# Side-chain swaps in an antibody Fv against bovine adrenodoxin

The target is mitochondrial adrenodoxin from Bos taurus.

Target sequence: SSSEDKITVHFINRDGETLTTKGKIGDSLLDVVVQNNLDIDGFGACEGTLACSTCHLIFEQHIFEKLEAITDEENDMLDLAYGLTDRSRLGCQICLTKAMDNMTVRVPDAVSDARESIDMGMNSSKIE

Starting Fv: VH: QVQLQQSGPRLVRPSQTLSLTCAISGDSISSDGVYWSWIRQSPSRGLEWLGRTRVGDKPRNDYAVSVKSRITVNPDTSRNQFTLQLNSVTPEDTALYYCARETPPSKASRYYYFDYWGQGTLVTVSS VL: QSALTQPASVSGSPGQSITISCTGTSSVDLRWLSVNWYQQHPDKAPKVLLYEDSKRPSGVSSRFSGSKSGNTASLTISGLQAEDQADYHCSSEGRGRRTVFGGGTKLTVL

Computed backbone of the complex, before any changes:
Amino acid sequence: SSSEDKITVHFINRDGETLTTKGKIGDSLLDVVVQNNLDIDGFGACEGTLACSTCHLIFEQHIFEKLEAITDEENDMLDLAYGLTDRSRLGCQICLTKAMDNMTVRVPDAVSDARESIDMGMNSSKIE
Amino acid sequence: QVQLQQSGPRLVRPSQTLSLTCAISGDSISSDGVYWSWIRQSPSRGLEWLGRTRVGDKPRNDYAVSVKSRITVNPDTSRNQFTLQLNSVTPEDTALYYCARETPPSKASRYYYFDYWGQGTLVTVSS
Amino acid sequence: QSALTQPASVSGSPGQSITISCTGTSSVDLRWLSVNWYQQHPDKAPKVLLYEDSKRPSGVSSRFSGSKSGNTASLTISGLQAEDQADYHCSSEGRGRRTVFGGGTKLTVL
């Protein structure tokens, strides 16, 4: 399609900063982060191959409900992610649609289980 | 209207295999987007999810860690039913066993809820 | 012990409103995970009452409502009736998408 098929996406980074950018309909959210050089630390380490969960994003409920069904492969990899919510997906598996224009997605907070968090001053309630 | 009808023995001896059947009417075991599950209930542990099966293009079974080495859930598409098989039972497996259908709130959801339940089968494990 | 904590019993009089709580743990953190509620009358199977924290399936009275504050979900029953006397169970997603249930709450209508 043409450049008129771009939409706006807002990423809330771990520090609370909102990174606003444009992406082409059909691109994955990983493509958006990479193509726009968004400063999201460690995002998409496996480059969308479902070998990691570092492209984990949290969606607004009204957007989430309309996403395509999660595959078993994504779901199993997502199970390994810290900070899981009931609106979590892997951004490399979510491609932009027109309905997503101006949506906000959140990058999960850095988390660790109680056994891992003490020395860094960070806390996580998730235990795997 | 979806109905789940359970059958199976009420008494099983220790070390034997517990087998229960759940027959489905008003829906197909092959229905897209749902799982078929077994749950048990005891006074000491309350409700406890045991495992589930999904039939269709991408069949899948999931089992609770506590029983994973002993459990099998088998679909039977020709009879529109599924079974629970729990091996090497002990008296701690004495419980009221339910089958249930798991359905997601939306197609994108990672989690499910149990919208239809069987009537329950009390299984006693004793010598 | 259950991953979700419920009071063992609650009681109320006809016409009152009562609330049943369900509190998560660090690993089943209800701030981020949805809660389902089931009603179970004596000698009957559980029946879904609410899903996704507060949604009612067709046929469930609007007297049943759900809410959540922090890591605690609440089921509220308004206009309490004798037929509400039952056990109430919450559930949520445990690790690896494994369903976990609360210990259950016995509601007595006096």
């Amino acid at each position: 399609s043409s450049s008129e098929d771009k939409i706006t996406v807002h990423f809330i980074n771990r520090d609370g900063e909102t990174l606003t950018t444009k992406g082409k309909i059909g691109d994955s959210l990983l493509d958006v982060v990479v193509q726009n050089n968004l400063d999201i630390d460690g995002f998409g380490a496996c480059e969308g191959t479902l070998a990691c969960s570092t492209c984990h994003l949290i969606f607004e409920q009204h957007i989430f409900e309309k996403l395509e069904a999660i595959t078993d492969e994504e779901n199993d990899m997502l199970d390994l992610a810290y900070g899981l919510t009931d609106r979590s997906r892997l951004g490399c598996q979510i491609c932009l649609t027109k309905a997503m224009d101006n949506m906000t997605v959140r990058v999960p907070d850095a988390v660790s289980d109680a056994r891992e968090s003490i020395d860094m001053g960070m806390n996580s309630s998730k235990i795997e | 209207q979806v109905q789940l009808q359970q059958s199976g023995p009420r008494l099983v001896r220790p070390s034997q295999t517990l087998s229960l059947t759940c027959a489905i009417s008003g829906d197909s075991i092959s229905s897209d987007g749902v799982y078929w599950s077994w749950i048990r209930q005891s006074p000491s542990r309350g409700l406890e999810w045991l495992g589930r099966t999904r039939v269709g293009d991408k069949p899948r079974n999931d089992y609770a860690v506590s029983v994973k080495s002993r459990i099998t859930v088998n679909p039977d598409t020709s009879r529109n039913q599924f079974t629970l098989q729990l091996n090497s039972v002990t008296p701690e497996d004495t419980a009221l066993y339910y089958c249930a259908r798991e359905t997601p709130p939306s197609k994108a959801s990672r989690y499910y809820y149990f919208d239809y339940w069987g009537q329950g089968t009390l299984v006693t494990v004793s010598s | 012990q259950s991953a979700l904590t419920q009071p063992a019993s609650v009681s109320g009089s006809p016409g009152q409103s009562i609330t049943i709580s369900c509190t998560g743990t660090s690993s089943v953190d209800l701030r981020w995970l949805s809660v389902n509620w089931y009603q179970q009358h004596p000698d009957k199977a559980p029946k879904v009452l609410l899903y996704e924290d507060s949604k009612r399936p067709s046929g469930v009275s609007s007297r049943f409502s759900g809410s959540k504050s922090g890591n605690t979900a609440s089921l509220t029953i308004s206009g309490l009736q004798a037929e509400d006397q039952a056990d109430y169970h919450c559930s949520s997603e445990g690790r690896g998408r494994r369903t976990v249930f609360g210990g259950g709450t016995k509601l007595t209508v006096l």

All effects on binding and all structures described here come from computational prediction, not from experiment. Numbering is sequential along each chain; H: and L: mark the binder's heavy and light chains, and target residues have no prefix.

## Variant 1: H:Gly33→Tyr, H:Lys107→Pro, L:Leu33→Ile, L:Arg95→Ser

Initially, H:Gly33 has no stable contact, H:Lys107 grazes Lys66 through Ile70, L:Leu33 rests on Thr85, and L:Arg95 forms a salt bridge with Glu128. The swaps leave a binder predicted to be about equally good, so the starting design stays. H:Pro107 and, faintly, H:Tyr33 meet Ala69, perhaps offsetting the loss of both light-chain contacts.

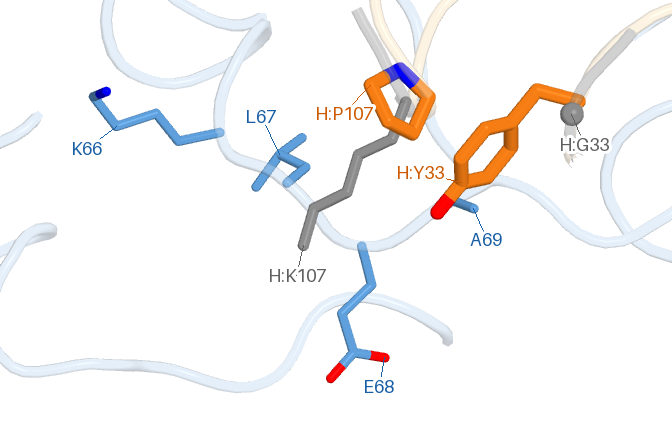
H:Lys107→Pro and H:Gly33→Tyr, with old side chains gray, new ones orange, and target residues Lys66 to Ala69 blue. The close-ups each come from a single predicted structure, whose polar contacts are dashed; only those that persist from model to model count as bonds in the text.

## Variant 2: H:Gly33→Arg, L:Asp29→Asn, L:Gly96→Lys

Of the replaced residues, only L:Gly96 reaches the target, brushing Asp79. According to the prediction, this variant binds better than the starting design, and its swaps are carried forward. The L:Lys96 backbone hydrogen-bonds to Asp79, and L:Arg95 engages Asp79, Ala81 and Leu84, although L:Arg97 releases Asp79. Each swap makes the binder more positive, which probably suits this acidic surface, but none can be credited alone.

## Variant 3: H:Ser106→Arg, L:Trp32→Arg

Arginines replace H:Ser106, which lies against Glu65, and L:Trp32, which rests on Thr85 and shares a backbone hydrogen bond with Asp86. Against the best design so far, the pair is predicted to make a poorer binder. L:Arg32 turns to Leu84 and the Asp79 backbone as the binder shifts. H:Ala108 loses Phe64 and Leu67, a possible cost.

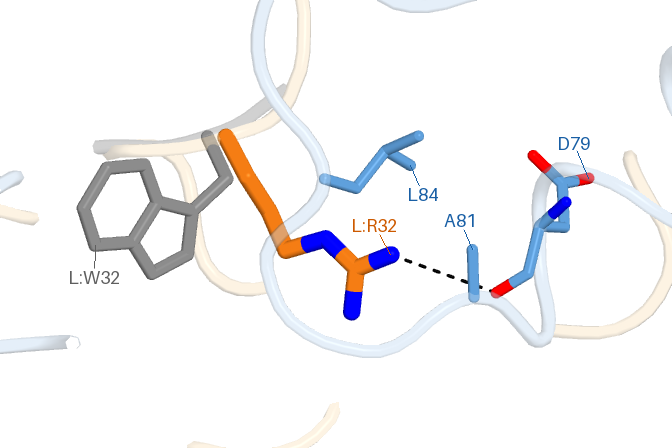
L:Trp32→Arg near Asp79, Ala81 and Leu84, with the old binder superposed on the new pose.

## Variant 4: H:Tyr111→Ser, L:Trp32→Arg, L:Leu33→His

All three original residues meet Asp86, L:Leu33 only faintly, and L:Trp32 also covers Thr85. The modelled outcome is a less stable complex. The binder docks differently, with L:Arg32 salt-bridged to Asp79, L:His33 just reaching it, and H:Ser111 free. The new bridge apparently cannot make up for the contacts given up.

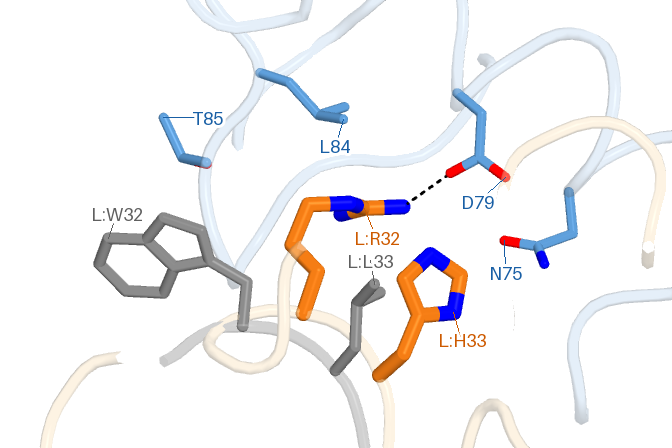
L:Trp32→Arg and L:Leu33→His near Asp79, Leu84 and Thr85, with the old binder overlaid on the new pose.

## Variant 5: H:Lys107→Pro, H:Tyr111→Ser, L:Arg31→Leu, L:Lys96→Gly

H:Lys107 leans on Lys66, H:Tyr111 lies against Asp86, the L:Lys96 backbone bonds to Asp79, and L:Arg31 has no regular partner. The variant's predicted affinity is far lower than that of the best design so far. No reliable binding mode emerges; removing three positive charges against an acidic target is a plausible cause.

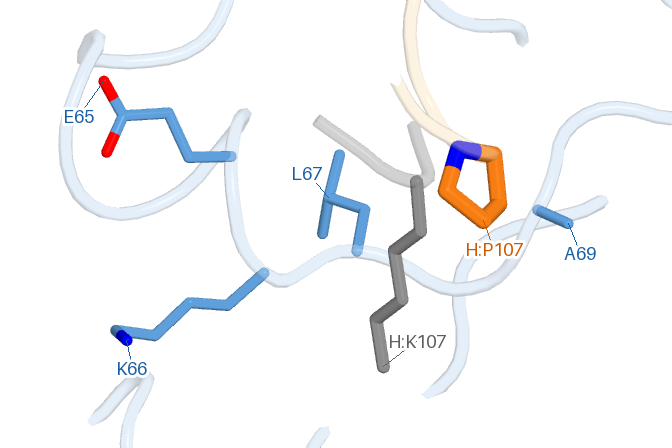
H:Lys107→Pro beside Glu65, Lys66, Leu67 and Ala69.

## Variant 6: H:Pro59→Leu, L:Trp32→Arg, L:Leu33→His, L:Asp53→Ser

L:Trp32 holds Thr85 and Asp86, L:Leu33 skims Asp86, and H:Pro59 and L:Asp53 lack lasting contacts. The swaps leave a slightly stronger binder in the prediction, and all four are kept. In a shifted pose, L:Arg32 hydrogen-bonds to the Asp79 and Ala81 backbones and lies on Leu84, with L:His33 close by. H:Tyr35 gains a bond to Asp72, while L:Lys55 loses Glu65. Variant 4 shares the L:Arg32 and L:His33 pair, so its value seems to depend on the accompanying swaps.

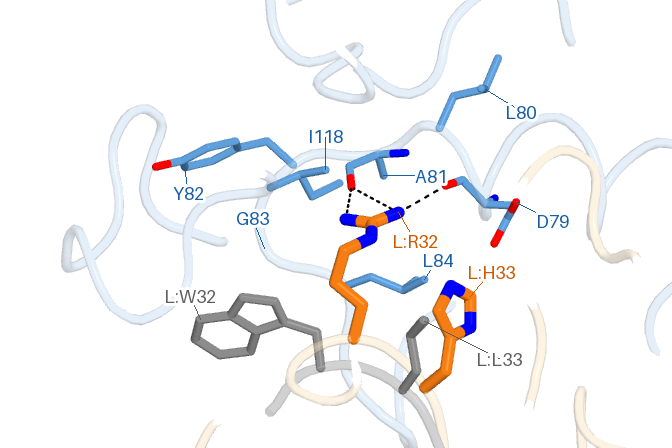
L:Trp32→Arg and L:Leu33→His along Asp79 to Leu84, with the old binder superposed on the new pose.

## Variant 7: H:Asp57→Ser, H:Ser106→Arg, H:Tyr111→Ser, L:Thr99→Trp

Among these positions, only H:Tyr111 now has a consistent contact, with Asp86. According to the prediction, the variant binds far worse than the best design so far. H:Ser111 hydrogen-bonds to Asp86, H:Ser57 and H:Arg106 make glancing contacts, and L:Trp99 makes none. A shift brings H:Asp32 near Asp72 and breaks the H:Tyr35 bond, so charge repulsion may contribute.

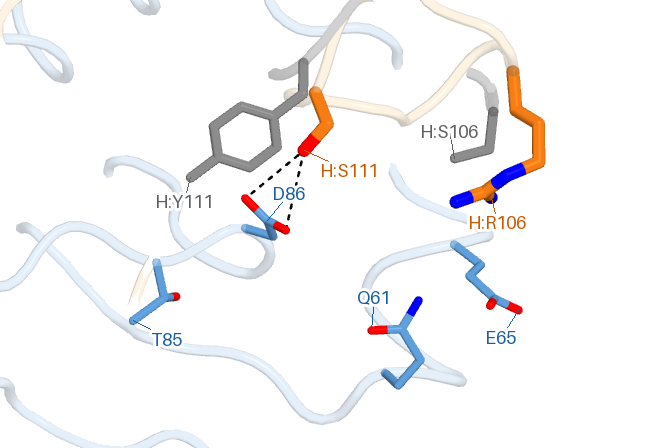
H:Tyr111→Ser and H:Ser106→Arg with Gln61, Glu65, Thr85 and Asp86.

## Variant 8: H:Lys107→Pro, L:Asn29→Asp, L:Arg31→Ala

H:Lys107 sits on Ala69, while L:Asn29 and L:Arg31 lightly touch Glu116 and other residues. Against the best design so far, the swaps are predicted to leave binding about unchanged, and they are not kept. H:Pro107 grazes Ala69 and Ile70, and both light-chain positions disengage, suggesting that their contacts matter little.

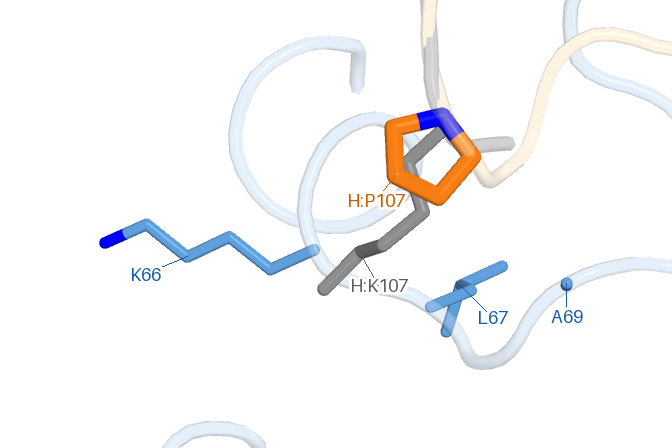
H:Lys107→Pro next to Lys66, Leu67 and Ala69.

## Variant 9: H:Arg54→Lys, H:Arg60→Lys, H:Ala108→Met, L:Ser26→Val

H:Arg54 and H:Arg60 form salt bridges with Asp72 and Asp76 respectively, H:Ala108 nestles against Phe64, Glu65 and Leu67, and L:Ser26 is free. The computed outcome is a destabilized complex. Both lysines keep the bridges, but H:Met108 retains only Glu65, and H:Tyr111 and L:Ser34 lose Asp86. Methionine may be too bulky here, though its effect cannot be separated from the others.

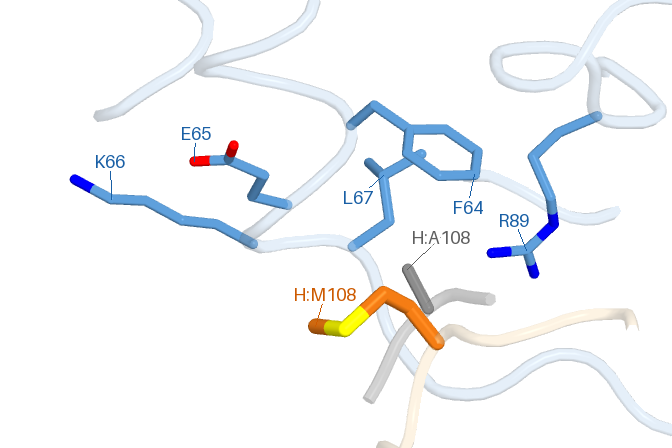
H:Ala108→Met with Phe64 to Leu67 and Arg89.

## Variant 10: L:Ser26→Gln, L:Ser27→Trp

L:Ser26 has no partner, and L:Ser27 just reaches Met122. The variant's expected affinity is about that of the best design so far, which stays in place. L:Trp27 spreads over Met122, Asn123, Lys126 and Ile127, and L:Gln26 brushes the same segment. Contacts with Leu67, Leu84 and Asp86 lapse elsewhere, possibly cancelling the gain.

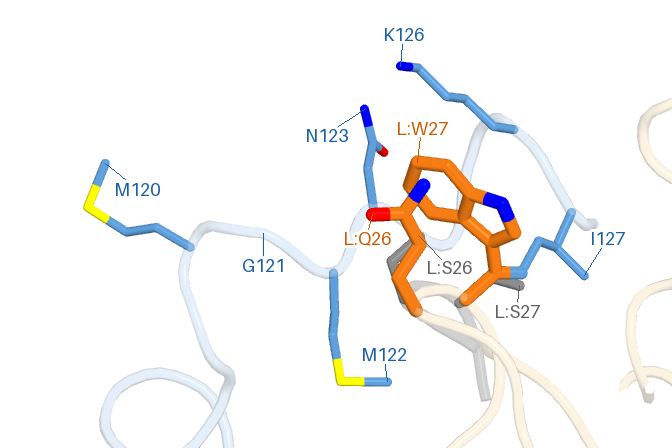
L:Ser27→Trp and L:Ser26→Gln beside Met120 to Asn123, Lys126 and Ile127.

## Variant 11: H:Lys107→Pro, L:Asn29→Asp, L:Arg31→Leu, L:Arg32→Trp

H:Lys107 meets Ala69, L:Asn29 and L:Arg31 skim Glu116, and L:Arg32 holds Asp79, Ala81 and Leu84. The swaps leave a roughly equal binder by prediction and are not adopted. H:Pro107 keeps Ala69, and the pose shifts as L:Trp32 returns to Thr85 and Asp86. L:His33 bonds to the Leu84 backbone. This light-chain loop appears to have two workable arrangements.

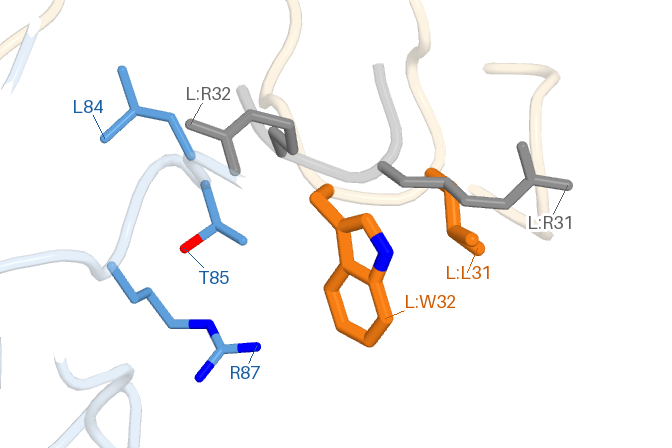
L:Arg32→Trp and L:Arg31→Leu near Leu84, Thr85 and Arg87, with the old binder overlaid on the new pose.

## Variant 12: H:Lys107→Tyr, L:Arg32→His, L:Arg95→Ile, L:Arg97→His

L:Arg97 bridges to Asp72 and Asp76, L:Arg32 bonds to the target backbone, H:Lys107 rests on Ala69, and L:Arg95 is unengaged. According to the prediction, the variant binds far worse than the best design so far. Its placement is uncertain, probably because four positive charges are gone and histidine, mostly neutral, substitutes poorly for arginine.

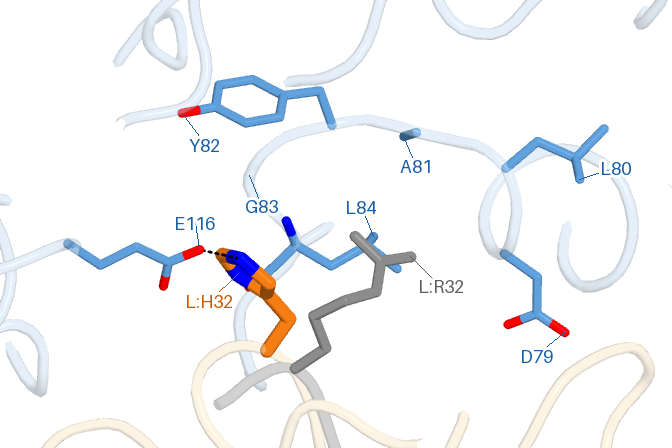
L:Arg32→His with Asp79 to Leu84 and Glu116.

## Variant 13: H:Ser106→Arg, H:Tyr111→Ser

H:Ser106 lacks a stable contact, and H:Tyr111 lies against Asp86. Against the best design so far, the pair is predicted to make a better binder, and it is carried forward. H:Arg106 only grazes Glu65 and H:Ser111 is free, so their own contacts explain little. The gain may come from new salt bridges, H:Arg60 to Asp72 and H:Lys107 to Glu68. Variant 7 contains this pair too, which implicates H:Asp57→Ser, L:Thr99→Trp or both in its decline.

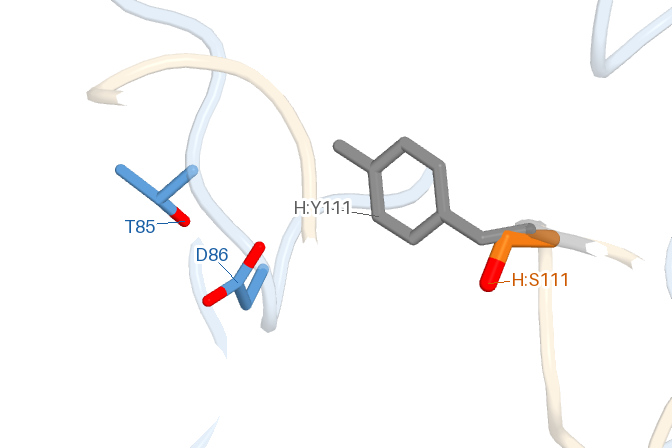
H:Tyr111→Ser beside Thr85 and Asp86.

## Variant 14: L:Arg32→Trp, L:His33→Ile, L:Lys96→Gly

All three original residues meet Asp79, L:Arg32 and L:His33 through hydrogen bonds and L:Lys96 only lightly. The variant's modelled affinity is far lower than that of the best design so far. The pose shifts, L:Trp32 settles on Thr85 and Asp86, L:Ile33 disengages, and L:Gly96 skims Asp76 and Asp79. Since variant 11 tolerates the tryptophan, the likelier cause is the combined loss of polar and positive groups around Asp79.

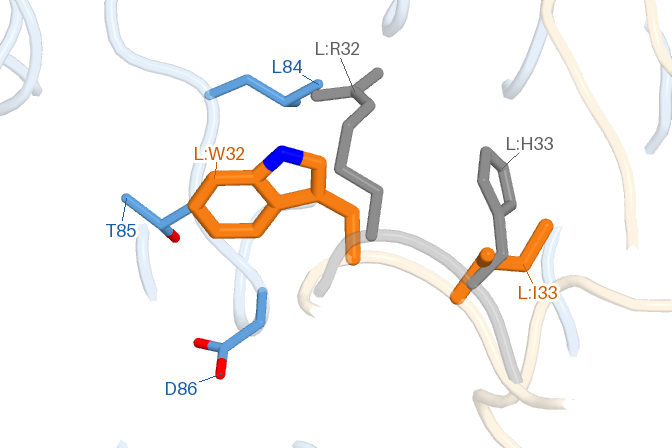
L:Arg32→Trp and L:His33→Ile near Leu84 to Asp86, with the old binder superposed on the new pose.

## Variant 15: H:Arg54→His, H:Ala108→Trp, H:Arg110→Ser, L:His33→Asn

H:Arg110 lies among Phe64, Ile70, Leu78 and Arg89 and hydrogen-bonds to Asn75, Thr85 and Ser88. H:Arg54 pairs with Asp72, H:Ala108 touches Glu65, and L:His33 bonds to Asp79. The swaps leave a far weaker predicted binder, with no dependable docking. Losing both arginines is a likely reason, and the bulky tryptophan may add to it.

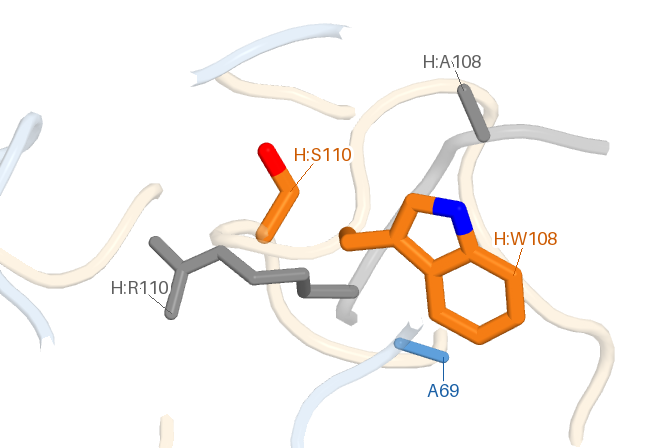
H:Arg110→Ser and H:Ala108→Trp with Ala69, the old binder overlaid on the new pose.

## Variant 16: H:Arg60→Tyr, H:Arg110→His, L:Lys96→Asn

H:Arg60 bridges Asp72 and Asp76, H:Arg110 fills its site by Ile70 and Leu78, and L:Lys96 brushes Asp79. According to the prediction, the variant binds far worse than the best design so far. No trustworthy complex forms, presumably because the replacements lack the charge and flexible reach of the originals.

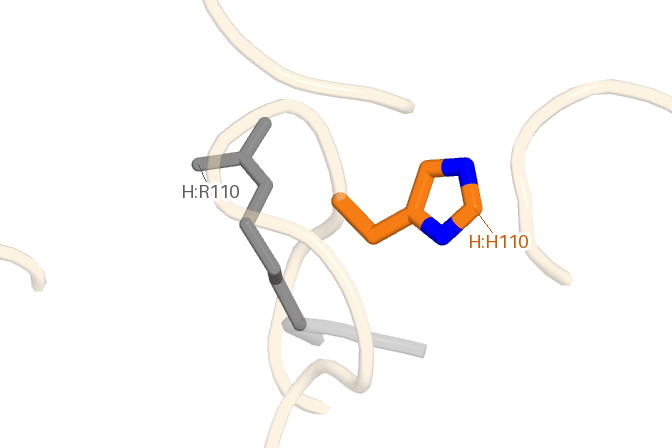
H:Arg110→His, with the old binder superposed on the new pose and no target residue near enough to draw.

## Variant 17: H:Arg54→Tyr, H:Ala108→Ile, L:Arg32→Val

H:Arg54 pairs with Asp72, H:Ala108 abuts Glu65, and L:Arg32 holds Asp79, Ala81 and Leu84. Against the best design so far, the swaps are predicted to make a far poorer binder. It cannot be placed with confidence, suggesting that H:Arg110 needs support from the surrounding positions.

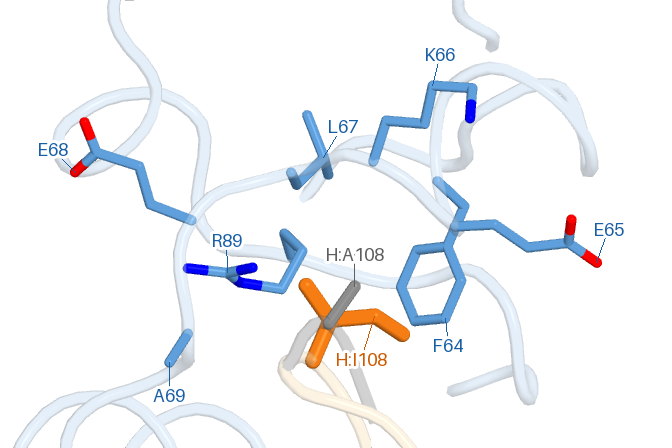
H:Ala108→Ile with Phe64 to Ala69 and Arg89.

## Variant 18: H:Tyr35→Asn, H:Arg110→Val

H:Tyr35 hydrogen-bonds to Asp72, and H:Arg110 extends past Ile70 to the Thr85 and Ser88 backbones. The predicted outcome is a less stable complex. H:Asn35 finds no partner, H:Val110 keeps only Ile70, and the binder shifts so that L:Arg32 meets Asn75 and Leu78. Valine seems to preserve some hydrophobic contact, but its side chain cannot hydrogen-bond.

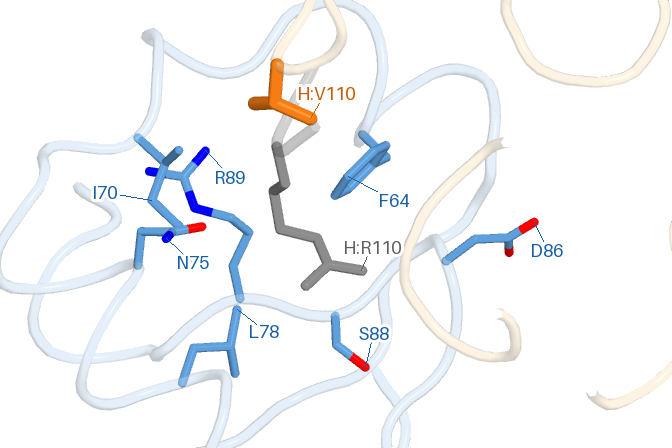
H:Arg110→Val among Phe64, Ile70, Leu78, Ser88 and Arg89.

## Variant 19: H:Arg106→Asn, H:Arg110→Asp, L:Arg31→Leu

H:Arg106 grazes Glu65 and L:Arg31 skims Leu84 and Thr85, whereas H:Arg110 is extensively engaged. The variant's computed affinity is far lower than that of the best design so far. Its binding geometry is unresolved, but removing three arginines and adding a carboxylate probably weakens attraction to the acidic target.

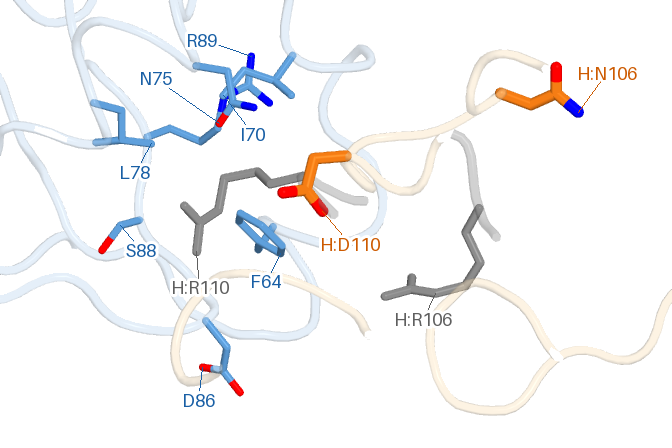
H:Arg110→Asp and H:Arg106→Asn with Phe64, Ile70, Leu78, Asp86 and Arg89.

## The resulting design and the target's preferences

The overall best is variant 13, which also carries the swaps of variants 2 and 6. It is predicted to bind far better than the starting design, through a confidently modelled interface.

Final sequence: VH: QVQLQQSGPRLVRPSQTLSLTCAISGDSISSDRVYWSWIRQSPSRGLEWLGRTRVGDKLRNDYAVSVKSRITVNPDTSRNQFTLQLNSVTPEDTALYYCARETPPRKASRSYYFDYWGQGTLVTVSS VL: QSALTQPASVSGSPGQSITISCTGTSSVNLRRHSVNWYQQHPDKAPKVLLYESSKRPSGVSSRFSGSKSGNTASLTISGLQAEDQADYHCSSEGRKRRTVFGGGTKLTVL

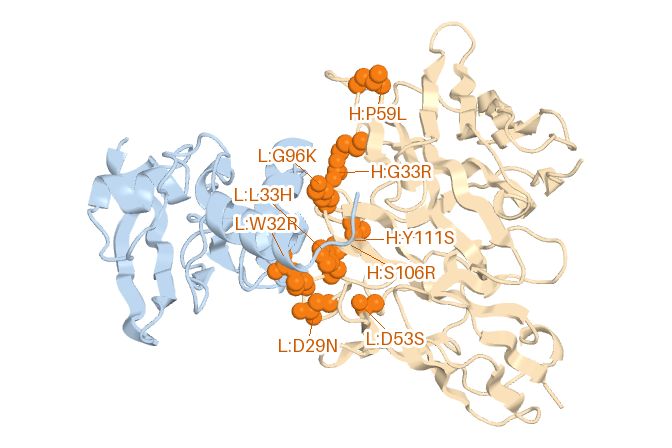
The final complex, with the target pale blue, the binder pale orange, and side chains that differ from the start as orange spheres.

The predictions favor a positively charged binder built around H:Arg110. Its long side chain lies against Phe64, Ile70, Leu78 and Arg89 and donates hydrogen bonds to the Thr85 and Ser88 backbones. Every variant replacing it fares worse, although none changes it alone.

Around it, the predictions favor arginines at H:54, H:60 and L:97 for the acidic pair Asp72 and Asp76, with H:Tyr35 as a further donor to Asp72. Near Asp79 they favor polar or basic residues, namely L:Arg32, L:His33 and L:Lys96, though tryptophan at L:32 is tolerated in one setting. A small residue appears preferable at H:108.

The changes to avoid, on these predictions, are removing several basic residues at once, bringing carboxylates toward the acidic helix, and enlarging H:Ala108. Extra packing on the target's Met122 to Ile127 segment brings no computed gain.